# Side-chain swaps in a minibinder for Mb0601

The target is the HTH gntR-type domain of Mb0601, an uncharacterized HTH-type transcriptional regulator from Mycobacterium bovis.

Target sequence: RSVPEEVFEQIATDVLTGEMPPGEALPSERRLAELLGVSRPAVREALKRLSAAGLVEVRQGDVTTVRDF

Starting binder sequence: MTHREYDELGYRLADEILRREGLEYLLSLPDERAVEILRALNIGDEVALVAVALGFFMRIRDAAKAAGYRKREYRPATRRIAFAMLRYINS

The two are predicted to dock like this:
């Protein structure tokens, strides 16, 4: 399992279970990479997959938020 | 089917289990049963399956809150089931 896949699963689980409620802002890519101990490109790839799966959206100013379901 | 219709399907699937087996069983749903619920839908679209899962967990949270559970009391169960479903969706 790749590092981007691991990041995807962690965040997706938090969104699906309600730990991160709709509208909540995620930490920046830099902060996520720091918190998870992974590279920023890996976080960027995971965020793209989360957006494609309909879990998050990238807003103006590069803020990523949990999509409102 | 639209994203909303997939959400409604997931909600209904969890509601059916709740009505037949009760909340305690739903919170203890075996990983393989959770995977089979998604597999049986025969949906190839990853985004659609995520929408089903969203509705499924919404019903569980609604039922747990209505029964007086606190978040810390039902979250371990929903996280376990969510991991199982996400691994299937990503397979």
């Amino acid at each position: 399992r790749s590092v981007p896949e691991e990041v995807f699963e962690q965040i997706a689980t938090d969104v699906l279970t309600g730990e991160m409620p709709p509208g909540e802002a995620l930490p920046s890519e830099r902060r996520l990479a720091e918190l998870l101990g992974v590279s920023r490109p890996a976080v960027r790839e995971a965020l793209k997959r989360l957006s494609a799966a309909g879990l998050v959206e990238v807003r103006q100013g590069d803020v990523t938020t949990v999509r409102d379901f | 089917m639209t994203h909303r219709e997939y959400d409604e399907l997931g909600y209904r699937l969890a509601d059916e289990i709740l009505r037949r087996e009760g909340l305690e069983y739903l919170l203890s749903l075996p990983d393989e049963r959770a995977v089979e619920i998604l597999r049986a839908l025969n949906i190839g679209d990853e985004v659609a399956l995520v929408a089903v899962a969203l509705g499924f967990f919404m019903r569980i949270r609604d039922a747990a809150k209505a029964a007086g559970y606190r978040k810390r009391e039902y979250r371990p169960a929903t996280r376990r089931i969510a991991f199982a479903m996400l691994r299937y969706i990503n397979s």

All structures and binding outcomes described here are computational predictions, and none has been measured.

## 1. Phenylalanine 83 to glutamine

Phe83, in helix 5 of the starting binder, only grazes target Glu9 and Thr13. Swapping it for glutamine is predicted to improve binding greatly. Gln83 settles against both residues, and binder Arg87 gains a salt bridge to target Glu9. A slim, flexible side chain probably fits this polar patch better than a rigid ring. This design becomes the template, the best so far and the basis for further swaps.

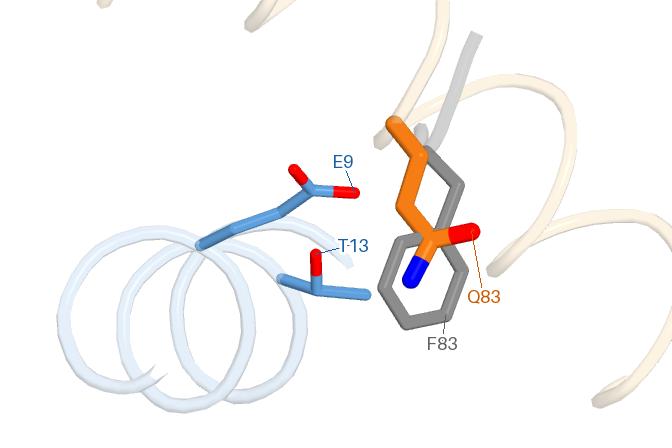
Phenylalanine 83 to glutamine beside target Glu9 and Thr13, with the old side chain gray, the new one orange and target residues blue. The close-ups each come from a single predicted structure, whose polar contacts are dashed; the text counts only contacts that most of the models share.

## 2. Glutamate 46 to phenylalanine and asparagine 90 to glycine

Binder Glu46, in helix 4, rests on target Ala53, while Asn90, in helix 5, lies against target Phe8. Applied to the template, these swaps are predicted to be detrimental to binding. Phe46 reaches target Ala52 and Ala53, but Gly90 loses Phe8 and only brushes target Arg49. Removing a side chain and placing flexible glycine in a helix may be costly, although either swap could be responsible. Neither is kept.

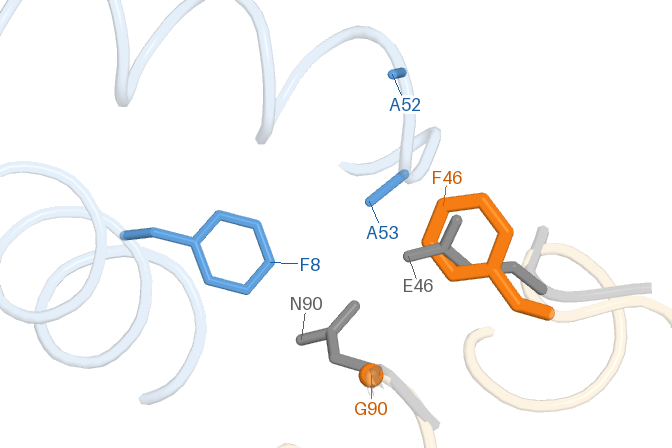
Glutamate 46 to phenylalanine and asparagine 90 to glycine, with target Phe8, Ala52 and Ala53.

## 3. Aspartate 7 to tyrosine and arginine 61 to isoleucine

Binder Asp7, in helix 1, scarcely reaches target Phe69. Arg61, in helix 4, contacts target Thr17 and Gly18 and hydrogen-bonds to the backbone of Leu16 and Thr17. The two swaps are modeled together and appear to enhance binding.

Tyr7 and binder Ala51 now meet target Phe69, whereas Ile61 retains only the Thr17 contact. Better cover for the aromatic Phe69 may outweigh the lost hydrogen bonds, but the effects are not separated. Both swaps enter the template.

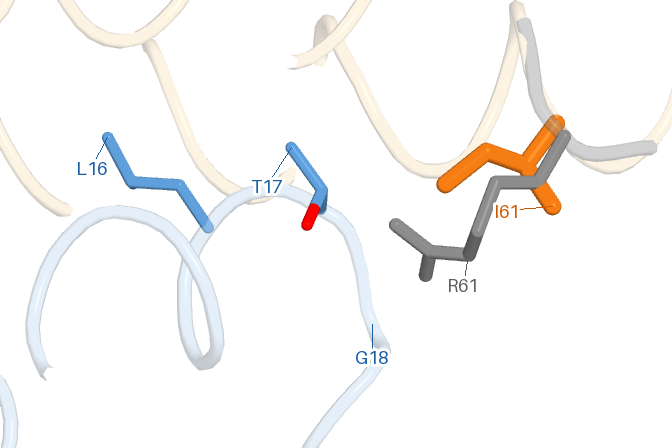
Arginine 61 to isoleucine, with target Leu16, Thr17 and Gly18.

## 4. Glutamine 83 to leucine and leucine 86 to valine

In binder helix 5, Gln83 contacts target Glu9 and Thr13, and Leu86 contacts target Ala12, Thr13 and Leu16. Swapping both has essentially no predicted effect on binding. Leu83 stays on Glu9, and Val86 touches target Phe8, Glu9, Ala12 and Leu16. Contact shifts away from Thr13 toward Phe8, apparently an even trade. The template is unchanged.

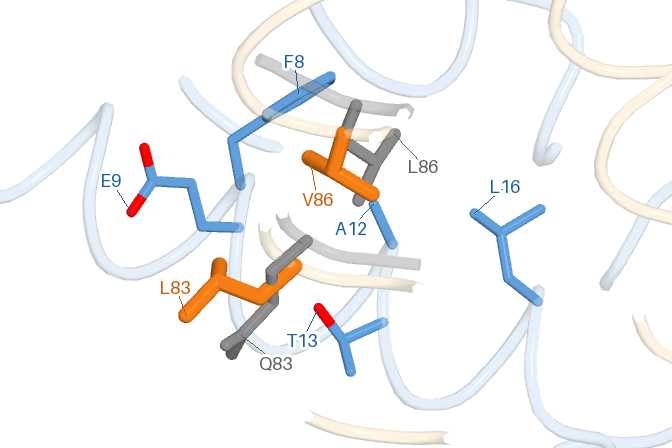
Glutamine 83 to leucine and leucine 86 to valine, with target Phe8, Glu9, Ala12, Thr13 and Leu16.

## 5. Valine 50 to phenylalanine and leucine 54 to histidine

In binder helix 4, Val50 sits against target Ala53 and Leu55, and Leu54 against target Val15, Leu16 and Phe69. This pair of swaps is predicted to benefit binding.

Phe50 keeps the valine's partners and extends to target Phe8. His54 stays against Leu16 and Phe69 and hydrogen-bonds to the backbone of Val15. Fuller coverage of the hydrophobic surface, the new bond or both could explain the gain. Both swaps are carried forward.

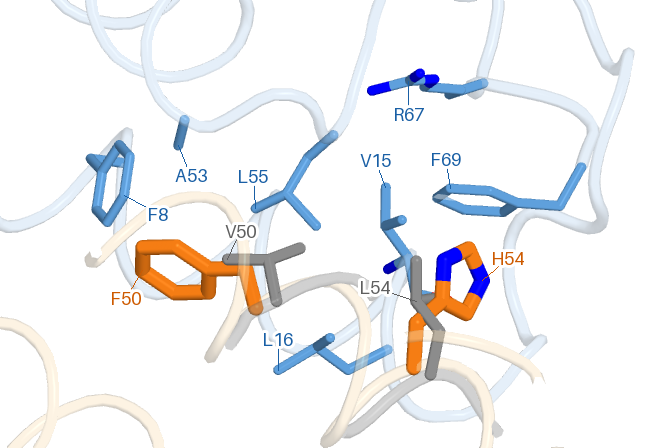
Valine 50 to phenylalanine and leucine 54 to histidine, with target residues including Phe8, Val15, Leu16, Leu55 and Phe69.

## 6. Arginine 4 to glutamate and isoleucine 43 to arginine

Binder Arg4, in helix 1, leans on target Phe69, while Ile43, in a binder loop, has no consistent target contact. When modeled, the swaps appear to impair binding. Glu4 still meets Phe69 and Arg43 finds no steady partner. However, binder Ala51 and His54 lose Phe69, and His54 also loses its backbone hydrogen bond, which suggests an indirect disturbance of helix 4. The template stands.

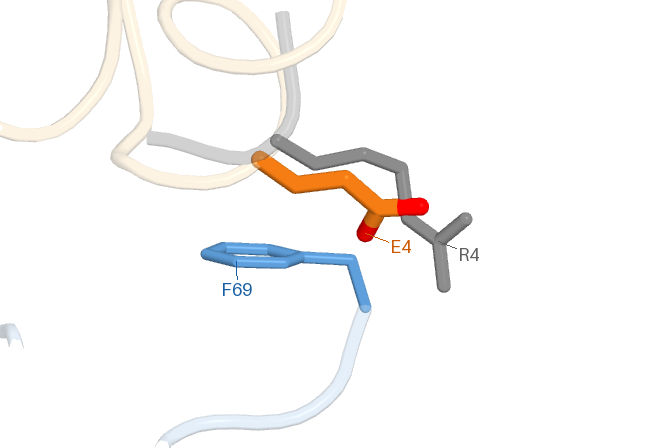
Arginine 4 to glutamate, with target Phe69.

## 7. Histidine 3 to isoleucine and valine 47 to tyrosine

Binder His3, in helix 1, hydrogen-bonds to target Arg67, and Val47, in helix 4, rests on target Ala53. The two swaps greatly weaken predicted binding.

Ile3 trades Arg67 for target Phe69, and Tyr47 spreads over target Ala52 and Ala53. Binder Phe50 loses target Leu55, binder Ala51 loses Phe69, and the His54 hydrogen bond disappears. The bulky tyrosine may displace helix 4, though this design does not isolate it. Both swaps are dropped.

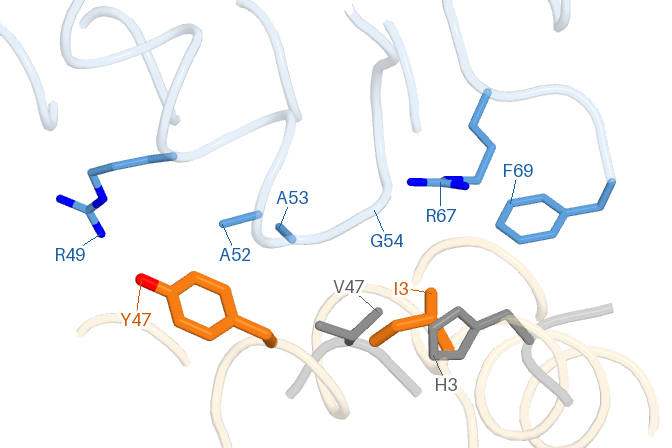
Histidine 3 to isoleucine and valine 47 to tyrosine, with target residues including Ala52, Ala53, Arg67 and Phe69.

## 8. Threonine 78 to leucine and glutamine 83 to tyrosine

In binder helix 5, Thr78 makes marginal contact with target Thr17, and Gln83 lies on target Thr13. In this binder, the swaps are expected to be detrimental to binding. Leu78 engages Thr17 and Tyr83 covers target Glu9 and Thr13, yet binder Phe50, Ala51 and His54 suffer the same losses as in design 7. A poor fit for rings at position 83 would agree with design 1, but Leu78 may share the cost. Neither swap is retained.

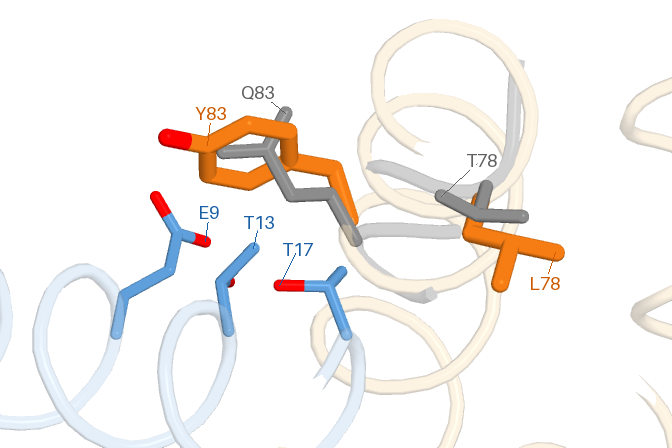
Threonine 78 to leucine and glutamine 83 to tyrosine, with target Glu9, Thr13 and Thr17.

## 9. Histidine 54 to isoleucine and arginine 75 to lysine

Binder His54 bonds to the backbone of target Val15 and touches Leu16 and Phe69. Arg75, in helix 5, forms a salt bridge with target Glu19. The modeled swaps appear to leave binding about the same.

Ile54 keeps both nonpolar contacts without the hydrogen bond, and Lys75 preserves the salt bridge. Binder Arg87 loses its bridge to target Glu9, so neither that bridge nor the histidine's bond seems indispensable. The template keeps His54 and Arg75.

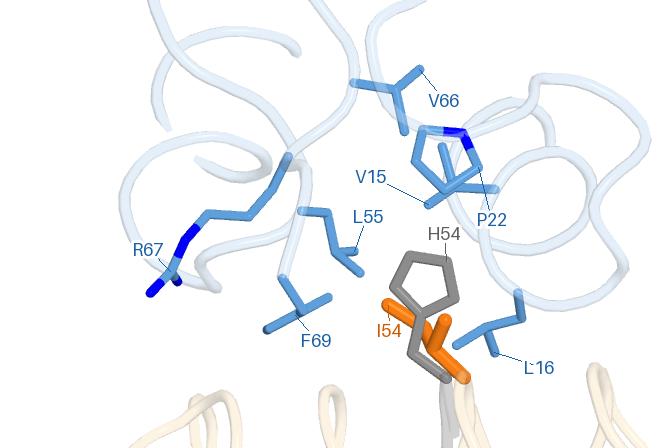
Histidine 54 to isoleucine, with target residues including Val15, Leu16 and Phe69.

## 10. Isoleucine 61 to glutamine

Binder Ile61 contacts target Thr17, where a target helix gives way to a loop. The swap to glutamine improves predicted binding. Gln61 only skims target Thr17 and Gly18, while binder His54 adds contact with target Val15. These small changes do not clearly explain the gain, although a polar amide may suit the exposed backbone at a helix end. Gln61 joins the template.

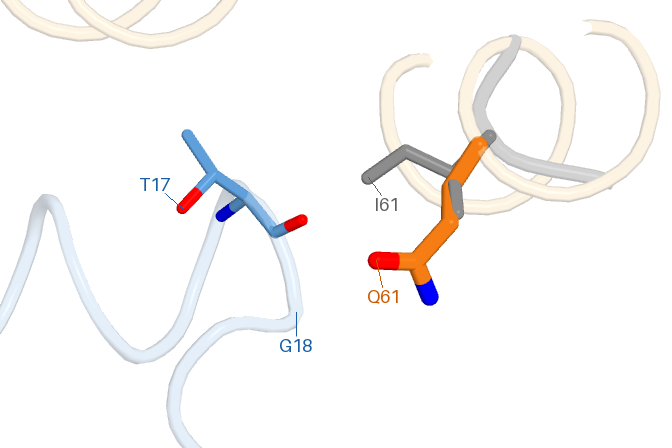
Isoleucine 61 to glutamine, with target Thr17 and Gly18.

## 11. Threonine 78 to histidine

Binder Thr78 lies just within reach of target Thr17. Histidine at this position is predicted to be neutral for binding. His78 sits more firmly on Thr17, and binder Gln61 hydrogen-bonds to the backbone of target Thr17 and Gly18. Meanwhile, binder Phe57 and Met58 lose target Leu16 and Thr17, respectively, so gains and losses may cancel. The swap is not adopted.

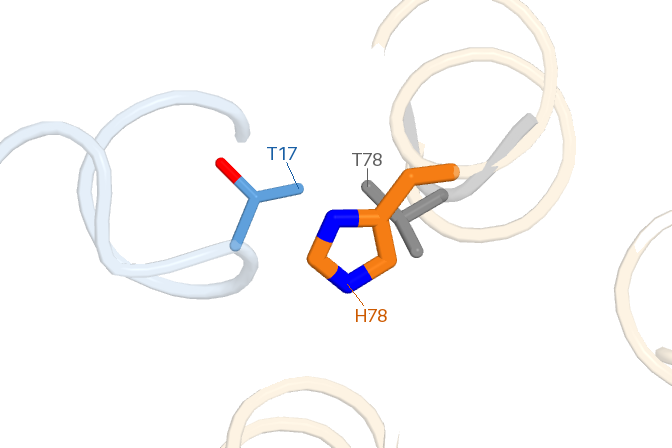
Threonine 78 to histidine, with target Thr17.

## 12. Histidine 3 to alanine and leucine 86 to valine

Binder His3 hydrogen-bonds to target Arg67, and Leu86 now contacts target Phe8, Glu9 and Ala12. Modeled together, the swaps appear to enhance binding slightly. Ala3 gives up the bond and only brushes target Arg67 and Phe69, while Val86 keeps the leucine's partners. Smaller side chains seem sufficient here, but the contacts do not explain the improvement. Both swaps pass into the template.

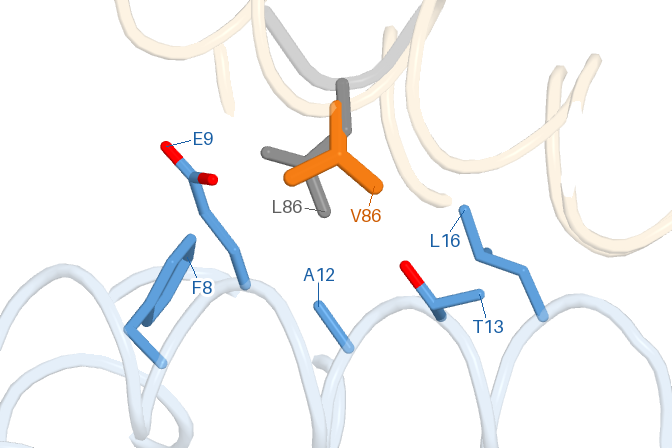
Leucine 86 to valine, with target Phe8, Glu9, Ala12, Thr13 and Leu16.

## 13. Threonine 78 to valine

Binder Thr78 still only grazes target Thr17. Swapping it for valine, which has a methyl in place of the hydroxyl, is predicted to weaken binding. Val78 presses on Thr17, but binder Arg79 loses target Thr13 and binder Val86 loses target Phe8. Since histidine is tolerated and the leucine design also fares worse, this position may prefer a polar side chain. Thr78 stays.

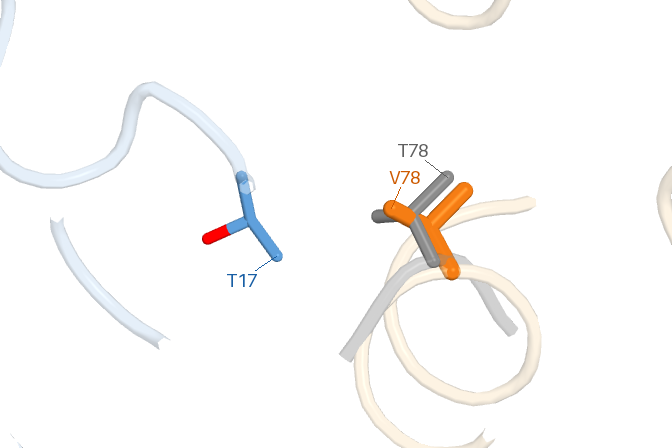
Threonine 78 to valine, with target Thr17.

## 14. Valine 47 to phenylalanine

Binder Val47 sits against target Ala53. Applied alone, the swap to phenylalanine is predicted to be highly detrimental to binding. Phe47 leaves Ala53 for target Gly54, Arg67 and Phe69, while binder Tyr7 loses Phe69 and binder Phe50 loses target Ala53. Together with design 7, this suggests that a ring cannot fit here without dislodging its neighbors. The template retains Val47.

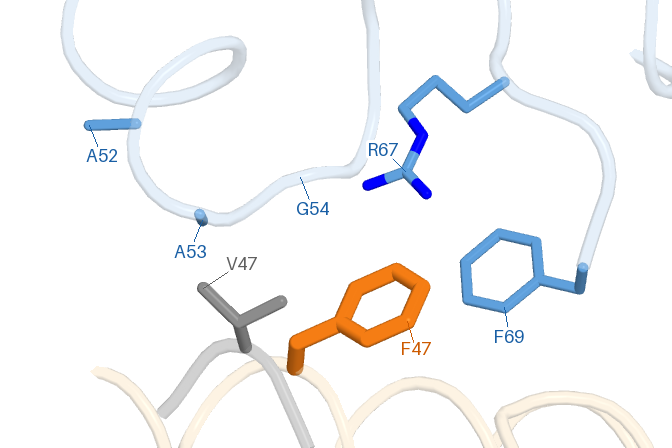
Valine 47 to phenylalanine, with target Ala52, Ala53, Gly54, Arg67 and Phe69.

## 15. Glutamine 61 to isoleucine and glutamine 83 to leucine

Binder Gln61 lightly touches target Thr17 and Gly18, and Gln83 rests on target Thr13. In the model, the swaps appear to leave binding largely unaffected. Ile61 just reaches Thr17, and Leu83 shifts to target Glu9. Leucine again seems acceptable at position 83, while the advantage of Gln61 in design 10 may be offset here or depend on context. Neither swap is kept.

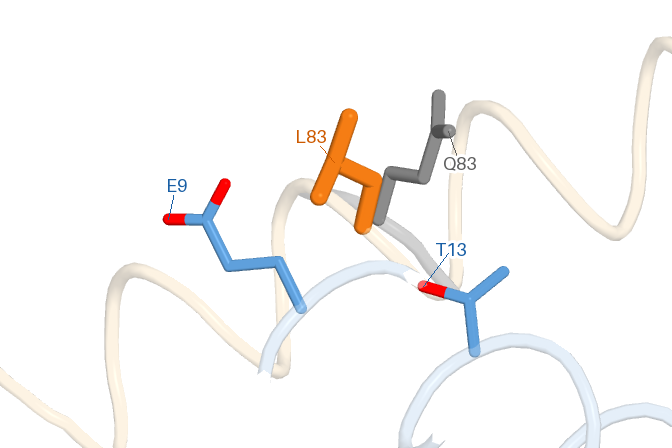
Glutamine 83 to leucine, with target Glu9 and Thr13.

## 16. Phenylalanine 57 to isoleucine and glutamine 83 to leucine

Binder Phe57, in helix 4, lies against target Leu16, and Gln83 against target Thr13. The swaps have little effect on computed binding. Ile57 holds Leu16 and adds target Thr17, which binder Met58 releases, while Leu83 only skims target Glu9 and Thr13. Position 57 probably does not need a ring to cover Leu16. The template remains as it is.

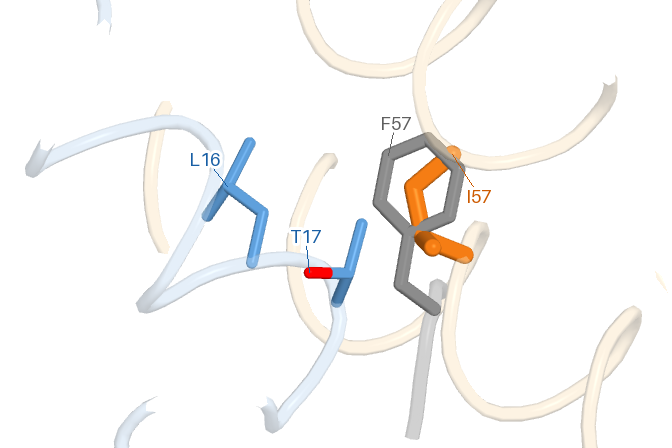
Phenylalanine 57 to isoleucine, with target Leu16 and Thr17.

## What the predictions favor

Design 12 is the best overall, with a confidently modeled interface and far better predicted binding than the start. It carries Ala3, Tyr7, Phe50, His54, Gln61, Gln83 and Val86.

Final binder sequence: MTAREYYELGYRLADEILRREGLEYLLSLPDERAVEILRALNIGDEVALFAVAHGFFMRIQDAAKAAGYRKREYRPATRRIAQAMVRYINS

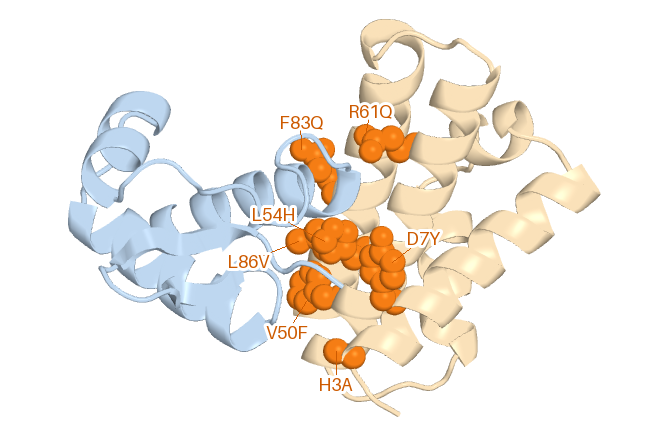
The final complex, with the target pale blue, the binder pale orange and side chains that differ from the start as orange spheres.

The predictions favor a largely nonpolar center over target Phe8, Leu16, Ala53, Leu55 and Phe69. Binder helix 4 supplies a compact valine at 47, phenylalanine at 50, histidine or isoleucine at 54, and phenylalanine or isoleucine at 57. Binder Tyr7 and Ala51 help cover Phe69, although Tyr7 and Phe50 are each supported only by paired swaps.

Around this center, the favored binder is more polar. Its positive side chains at 75, 79 and 87 pair with target Glu19, Asp14 and Glu9, respectively, and its Glu46 and Asn90 engage target Arg49. Glutamine suits position 61, threonine or histidine 78, glutamine or leucine 83, and valine or leucine 86.

The clearest things to avoid are aromatic rings at binder positions 47 and 83, followed by nonpolar side chains at 78. The pairs Phe46 with Gly90 and Glu4 with Arg43 are also disfavored. Added local contact tends not to help predicted binding when it comes at the expense of neighboring contacts on the target's hydrophobic surface.